The target, a DUF982 domain-containing protein from an unclassified Rhizobium: MPGTEWDAILIDRHGETYLIALPRGALHVLMSDWPTSEGGSYIAAMEACAGTEEGSVSYGEARAAFLLAAVEAGVYFEGER

The starting design, a 91-residue minibinder: MERVIVKLKLETGKVKFDKTHEFIVDDDSMDVEELKELKKDSVEGLKDANELYKLVENNVEDEKEKKELKSDVKKSNLELAKIHMRVLDML

The predicted pose of the binder on its target:
Amino acid sequence: MPGTEWDAILIDRHGETYLIALPRGALHVLMSDWPTSEGGSYIAAMEACAGTEEGSVSYGEARAAFLLAAVEAGVYFEGER
Amino acid sequence: MERVIVKLKLETGKVKFDKTHEFIVDDDSMDVEELKELKKDSVEGLKDANELYKLVENNVEDEKEKKELKSDVKKSNLELAKIHMRVLDML
């Protein structure tokens, strides 16, 4: 359990609030009506979150990549750190 | 049994990228080791999609064509992610 979860992130999308505590949850949100953006942070976040179970990406790196995708897309978030 | 093929291709005067990822998913007959291999293959596909996105960004000069190609890569990325999530659900 320790080392396999994130500090939780709250994501607000279309008046709905999502609690994201795992890379898999982030993948689900990225795949569900994520705003179109010009940057590559979306695809990088998809790869990073998927890569955590294979050991090629740390959970911290995946969390950072997801937050960058949120910034790039203009998606509001709240979370520890 | 379901077969999904995702093709990732860019060819310019300076760059040739051509990758095909095939997934055969059988809800009734896959064991854990087969599912782990599909999971690994889907991550490799996502890596290839990210590489292709960067190649389009850096090597396609026409802005309209670049935007269209980026959109195509994002669609392929989503298909790879769907396979990945489906495999996780079966594990």

The site is a mostly helical surface of the target. Its L27, M31, I43, M46 and A50 offer nonpolar contacts, bordered by R24, E47, E53, E54 and a loop from T36 to G39. Two binder helices lie across it, helix 1 running from the target's E54 toward G39, and helix 2 from S37 toward R24.

All structures and binding outcomes here are computed, not measured. Each round changes the best design so far, the incumbent, and is judged against it.

## Round 1: positions 74 and 84

Weaker or stronger: the binder with K74->H and H84->F? Stronger, by prediction, and this becomes the incumbent.

Histidine keeps the lysine's hydrogen bond to the backbone of target S37, while leaning on target S37 and Y42 in place of I43. The binder's H84 touched only target A50, but phenylalanine also reaches L27 and E53. A nonpolar ring plausibly suits that patch, though either change could be responsible.

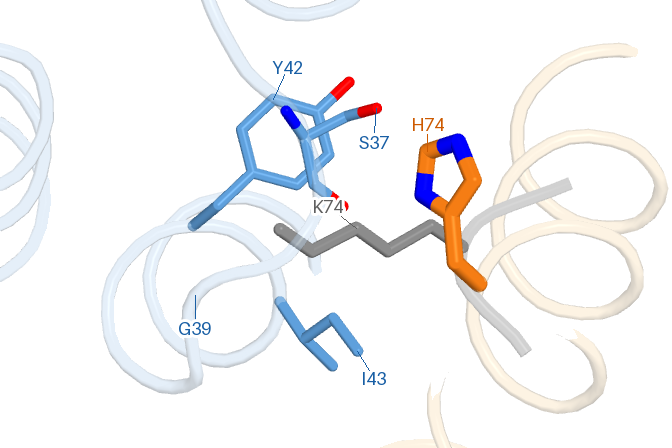
K74->H near target S37, Y42 and I43, with the old side chain gray, the new one orange and target residues blue. The close-ups each come from a single predicted structure, whose polar contacts are dashed; the text follows the consensus of the predictions, so the two can differ.

## Round 2: positions 77 and 84

Does the N77->W, F84->L variant gain or lose affinity? It is predicted to lose a great deal.

The model cannot place this binder with confidence, so its contacts are unknown. Tryptophan may be too big for the asparagine's spot against target I43, and leucine may not replace the ring against target L27, A50 and E53.

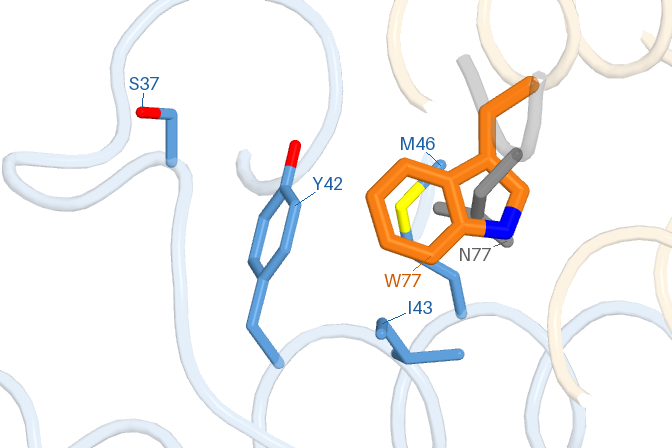
N77->W beside target Y42, I43 and M46.

## Round 3: positions 53 and 88

What do Y53->H and L88->Y do to binding? The computed effect is unfavourable.

The binder's Y53 lay over target G39, G40 and I43, hydrogen bonding to the G40 backbone. Histidine bonds to the target's E38 backbone instead and gives up the glycines, whose lack of side chains may suit a larger ring. Y88 meets target R24 and E53 just as leucine did.

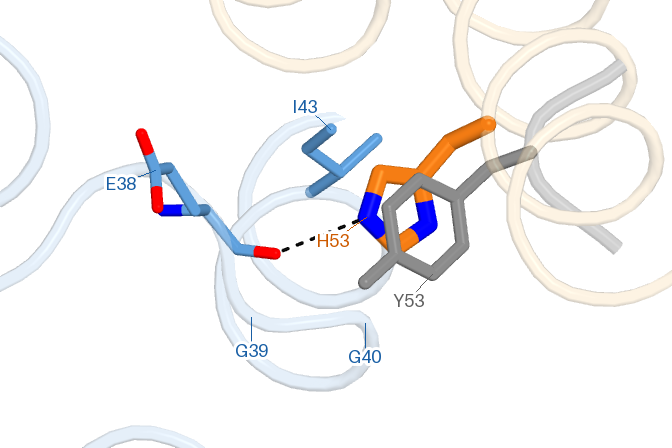
Y53->H with target E38, G39, G40 and I43.

## Round 4: positions 71 and 77

Is binding weaker or stronger with S71->F and N77->A? It is modelled as stronger, and both changes carry forward.

The binder's S71 had no steady partner, whereas phenylalanine rests against target S37. Alanine keeps the asparagine's contact with target I43. Nearby, binder L46 now reaches target M46, Y53 reaches target E38, and V73 reaches target I43. Perhaps a smaller residue at 77 lets the helices settle closer, although the new ring may also contribute.

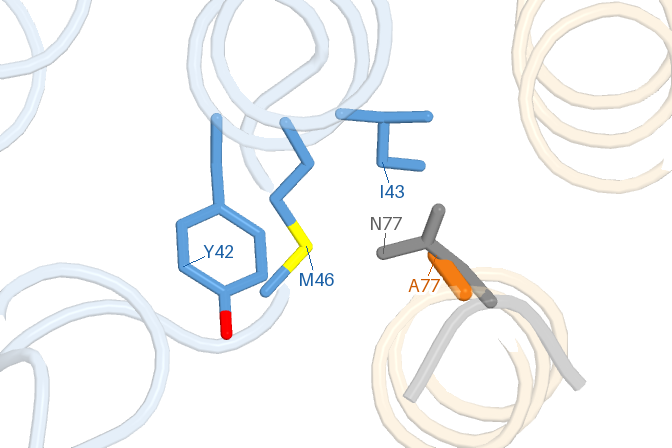
N77->A next to target Y42, I43 and M46.

## Round 5: positions 73 and 74

Do V73->I and H74->F gain or lose affinity? They lose heavily in the prediction.

The incumbent's H74 hydrogen bonds to the backbone of target S37 and G39. Phenylalanine still touches target S37 and Y42 but cannot make those bonds, a likely cost. Isoleucine only grazes target I43, which valine sat against, and the salt bridge from binder D89 to target R24 disappears.

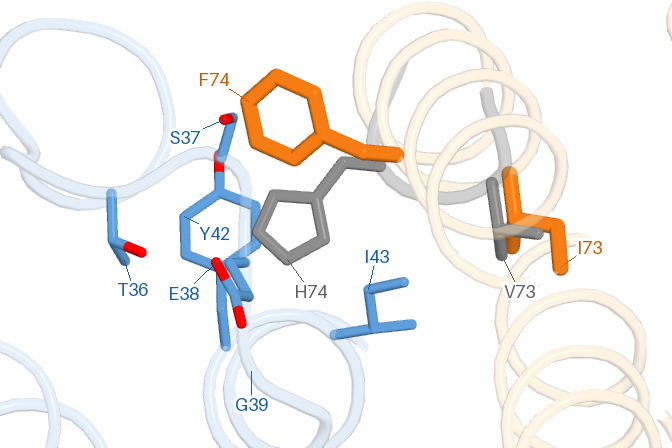
H74->F and V73->I by target S37, G39, Y42 and I43.

## Round 6: positions 46 and 77

How do L46->K and A77->L affect binding? It is expected to suffer badly.

No reliable pose emerges. The binder's L46 lay against target M46 and E47, and lysine could bring a charge into a partly nonpolar spot. Leucine at 77 might also crowd target I43.

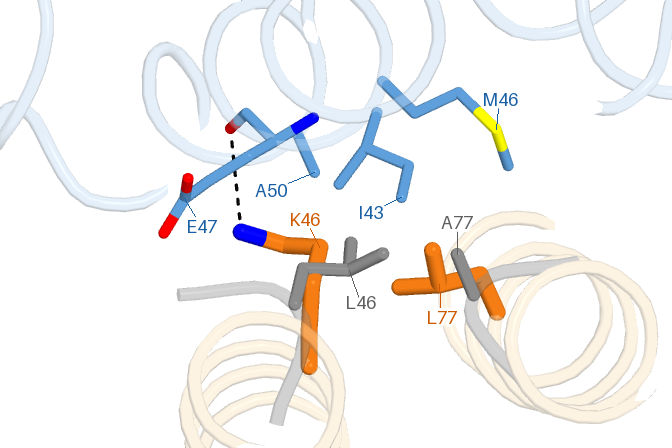
L46->K and A77->L with target I43, M46 and E47.

## Round 7: positions 77 and 78

Weaker or stronger with A77->L and L78->R? Much weaker, the model says.

Leucine at 77 extends beyond target I43 to Y42 and M46. Arginine keeps the old leucine's contact with target M31 and adds hydrogen bonds to that residue's backbone and to target Y42. Yet on helix 1, L46 loses target M46 and N50 loses target A44. Extra bulk on helix 2 may be displacing its neighbour.

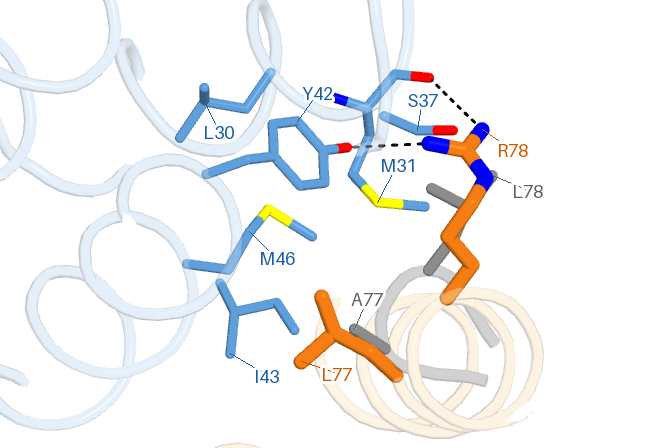
L78->R and A77->L among target M31, Y42, I43 and M46.

## Round 8: positions 46 and 84

Does affinity rise or fall with L46->A and F84->Y? The computed affinity falls sharply.

The binder's placement is uncertain, so any explanation is tentative. Alanine may leave a gap against target M46 and E47, while tyrosine brings a hydroxyl that may find no partner around target L27 and A50.

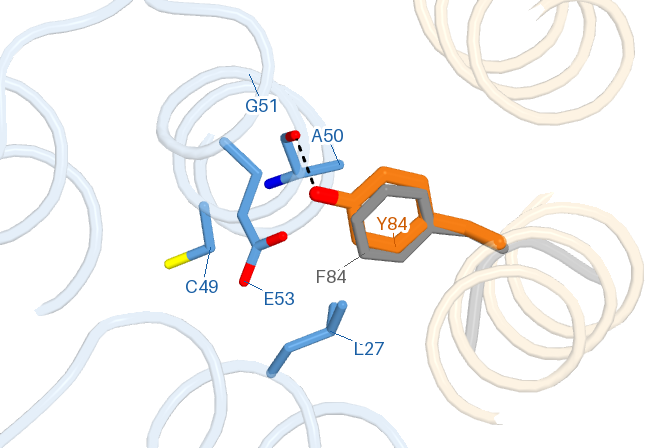
F84->Y near target L27, A50 and E53.

## Round 9: positions 46 and 74

What is the effect of L46->H and H74->S? Strongly unfavourable, by prediction.

Again there is no trustworthy pose. Serine is probably too short to reach the target's S37 backbone as H74 did, and histidine is a more polar partner than leucine for target M46.

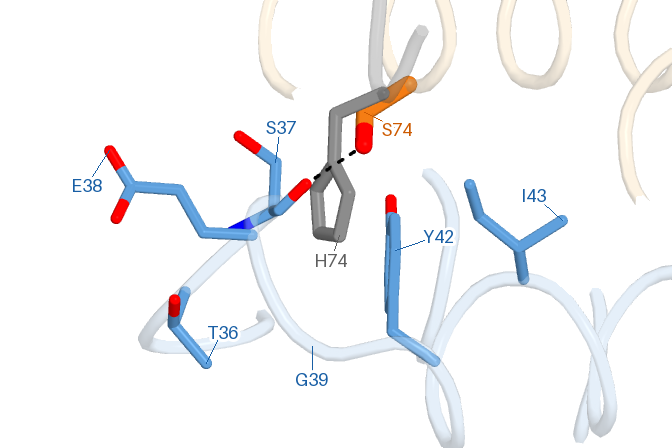
H74->S by target S37, E38, G39 and Y42.

## Round 10: positions 43 and 46

Is the binder weaker or stronger with V43->E and L46->P? It is predicted to be far weaker.

The model settles on no convincing complex. The binder's V43 lay against target A50 and E54, so glutamate would put like charges together. Proline, replacing the leucine against target M46, tends to break helices.

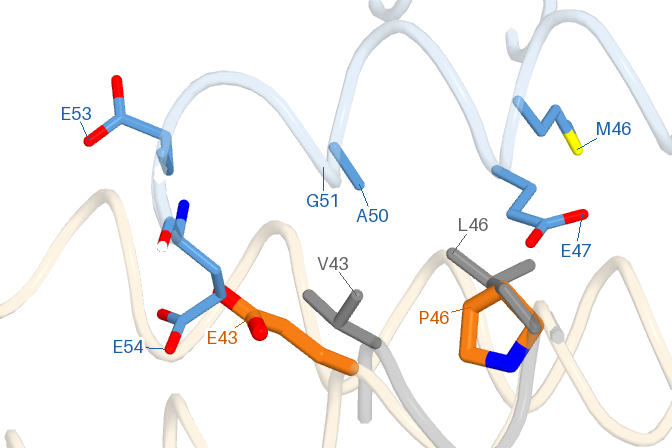
L46->P and V43->E, laid onto the earlier design's pose, with target M46, E47, A50 and E54.

## Round 11: positions 49 and 84

Does the A49->L, F84->W variant gain or lose affinity? The predicted loss is large.

Leucine, like alanine, only brushes target I43, and tryptophan meets the same target L27, A50 and E53 as phenylalanine. Elsewhere, binder A77 loses target I43 and binder L88 loses target E53. The larger side chains may prop the interface open.

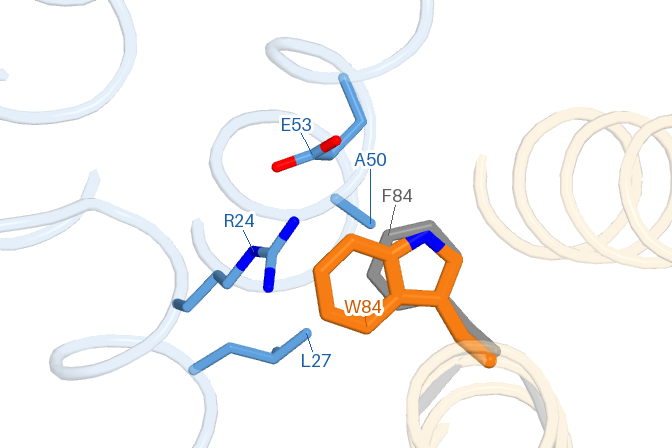
F84->W with target R24, L27, A50 and E53.

## Round 12: positions 77 and 81

How does binding respond to A77->V and A81->S? It suffers in the model.

Valine adds target M46 to the I43 contact, while serine keeps target M31 but loses M46. As in round 7, binder L46 and N50 lose target M46 and A44. This fits limited room at 77, though a polar serine among methionines could also hurt.

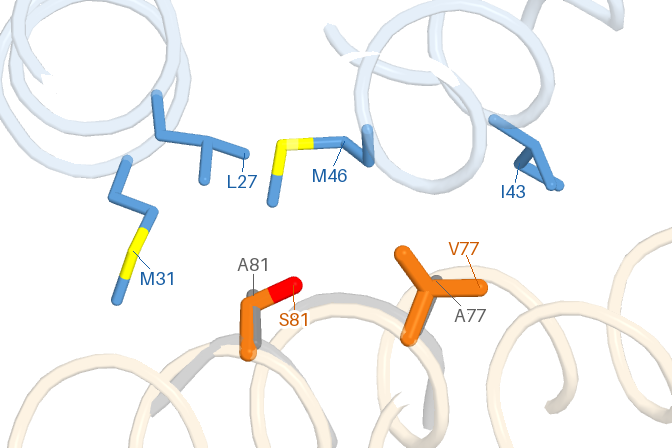
A81->S and A77->V beside target M31, I43 and M46.

## Round 13: positions 46 and 71

Weaker or stronger with L46->Y and F71->Y? Far weaker, as computed.

Tyrosine at 46 keeps target M46 and E47 and adds A50, but binder N50 loses target A44 and binder A77 loses target I43. At 71, the ring now scarcely reaches target S37. An added contact may be worth little if it unseats others.

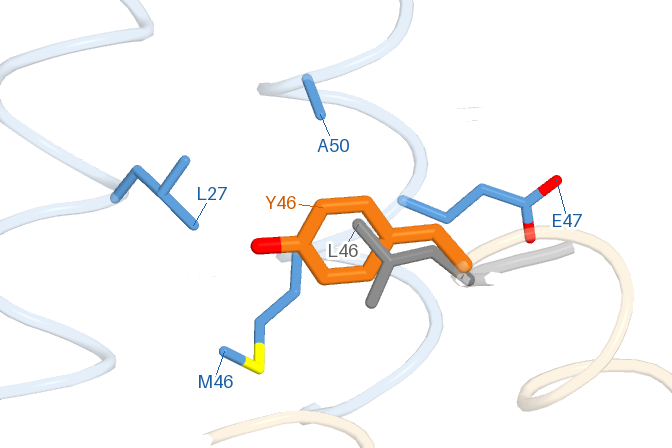
L46->Y with target L27, M46, E47 and A50.

## Round 14: positions 40 and 47

Is affinity gained or lost with K40->L and K47->M? Much is expected to be lost.

Leucine rests against target E54, which lysine only skimmed, and methionine keeps the contact with target E47. Both changes remove positive charge beside a glutamate, which may matter even though neither lysine formed a salt bridge. Binder V73 also loses target I43.

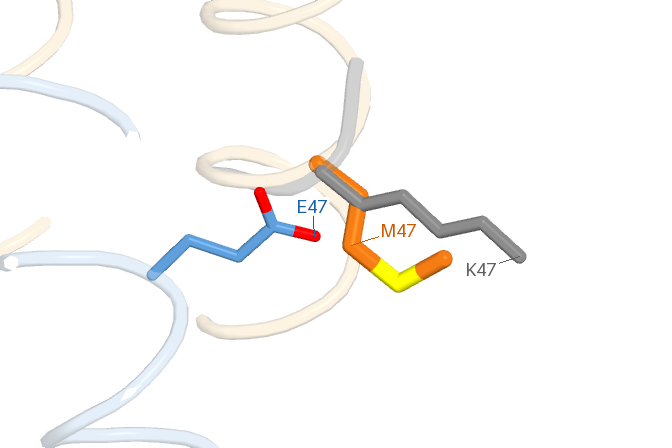
K47->M beside target E47.

## Round 15: positions 74 and 88

What do H74->L and L88->Q mean for binding? The prediction is very unfavourable.

Leucine touches target Y42 and I43 but gives up the histidine's hydrogen bonds to the target loop. Glutamine keeps target R24 and loses E53. A new salt bridge from binder K70 to target E38 apparently cannot compensate.

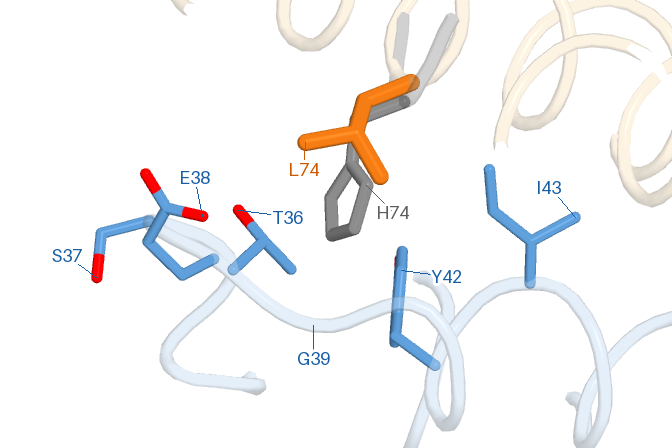
H74->L near target S37, G39, Y42 and I43.

## Round 16: positions 40 and 47

Weaker or stronger: the binder with K40->H and K47->L? Weaker, by prediction.

Histidine makes a new hydrogen bond to target E54, and leucine stays against target E47. Positive charge is again removed near these glutamates. The hydrogen bond might explain the milder loss than in round 14, but position 47 differs too.

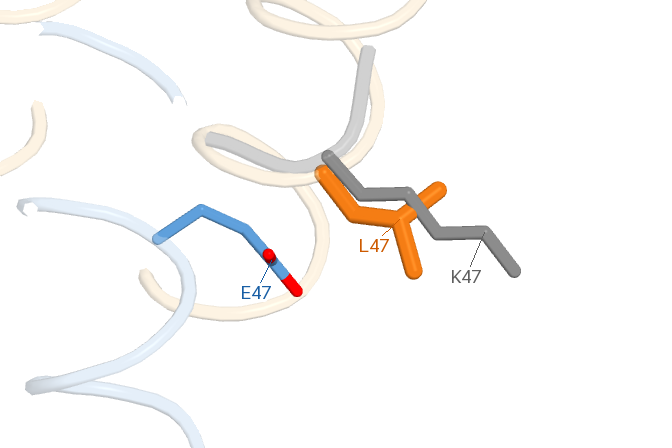
K47->L beside target E47.

## Round 17: positions 74 and 82

Do H74->K and K82->R gain or lose affinity? They are predicted to gain it, giving a new incumbent.

The restored lysine keeps the hydrogen bond to the target's S37 backbone and lies against target Y42 and I43, though it drops the bond to G39. Arginine has only a glancing contact with target M31, less than K82 had. Binder L78 gains target M46, while binder F71 loses target S37. These mixed shifts do not clearly explain the improvement.

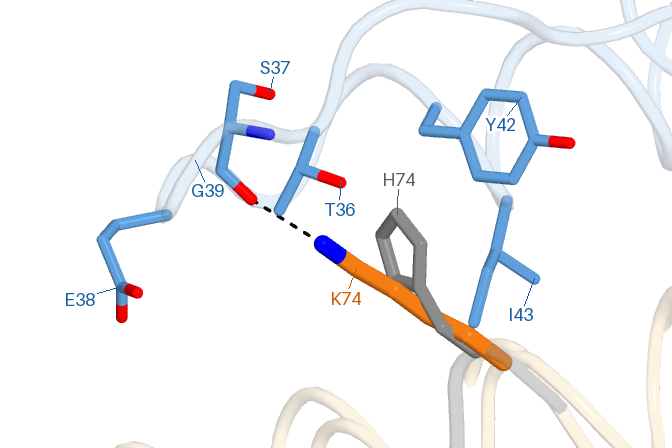
H74->K with target S37, G39, Y42 and I43.

## What the target asks for

The best design overall comes from round 17. It differs from the start by S71->F, N77->A, K82->R and H84->F, and is predicted to bind far better, with a confidently modelled interface.

Its sequence: MERVIVKLKLETGKVKFDKTHEFIVDDDSMDVEELKELKKDSVEGLKDANELYKLVENNVEDEKEKKELKFDVKKSALELARIFMRVLDML

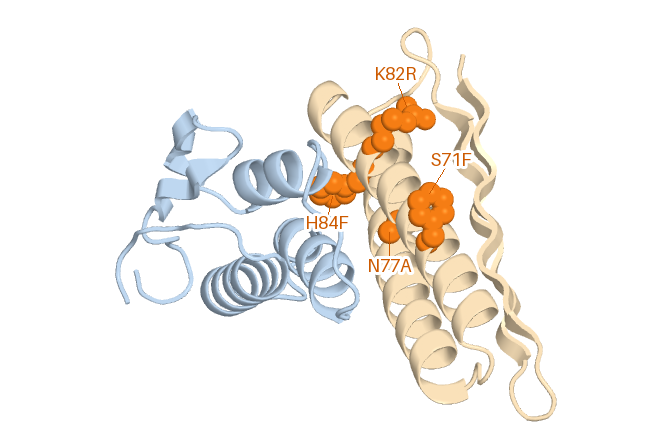
The whole final complex, with the target pale blue, the binder pale orange and side chains that differ from the start as orange spheres.

Changes always came in pairs, so preferences at single positions are inferences. The predictions favour a closely fitted nonpolar centre: binder L46 against target M46, a small A77 against target I43, L78, A81 and M85 around target M31, and F84 against target L27 and A50.

At the target's loop, they favour a long hydrogen bond donor at binder position 74, lysine or histidine, to reach the S37 backbone, with binder Y53 covering the glycines. At the edges, the best design pairs binder K39 with target E53 and E54, binder N50 with target E47, and binder D89 with target R24.

The predictions argue against bulk at binder position 77, replacing L46 or F84, a nonpolar or short residue at 74, and stripping helix 1 of its lysines near the target's glutamates.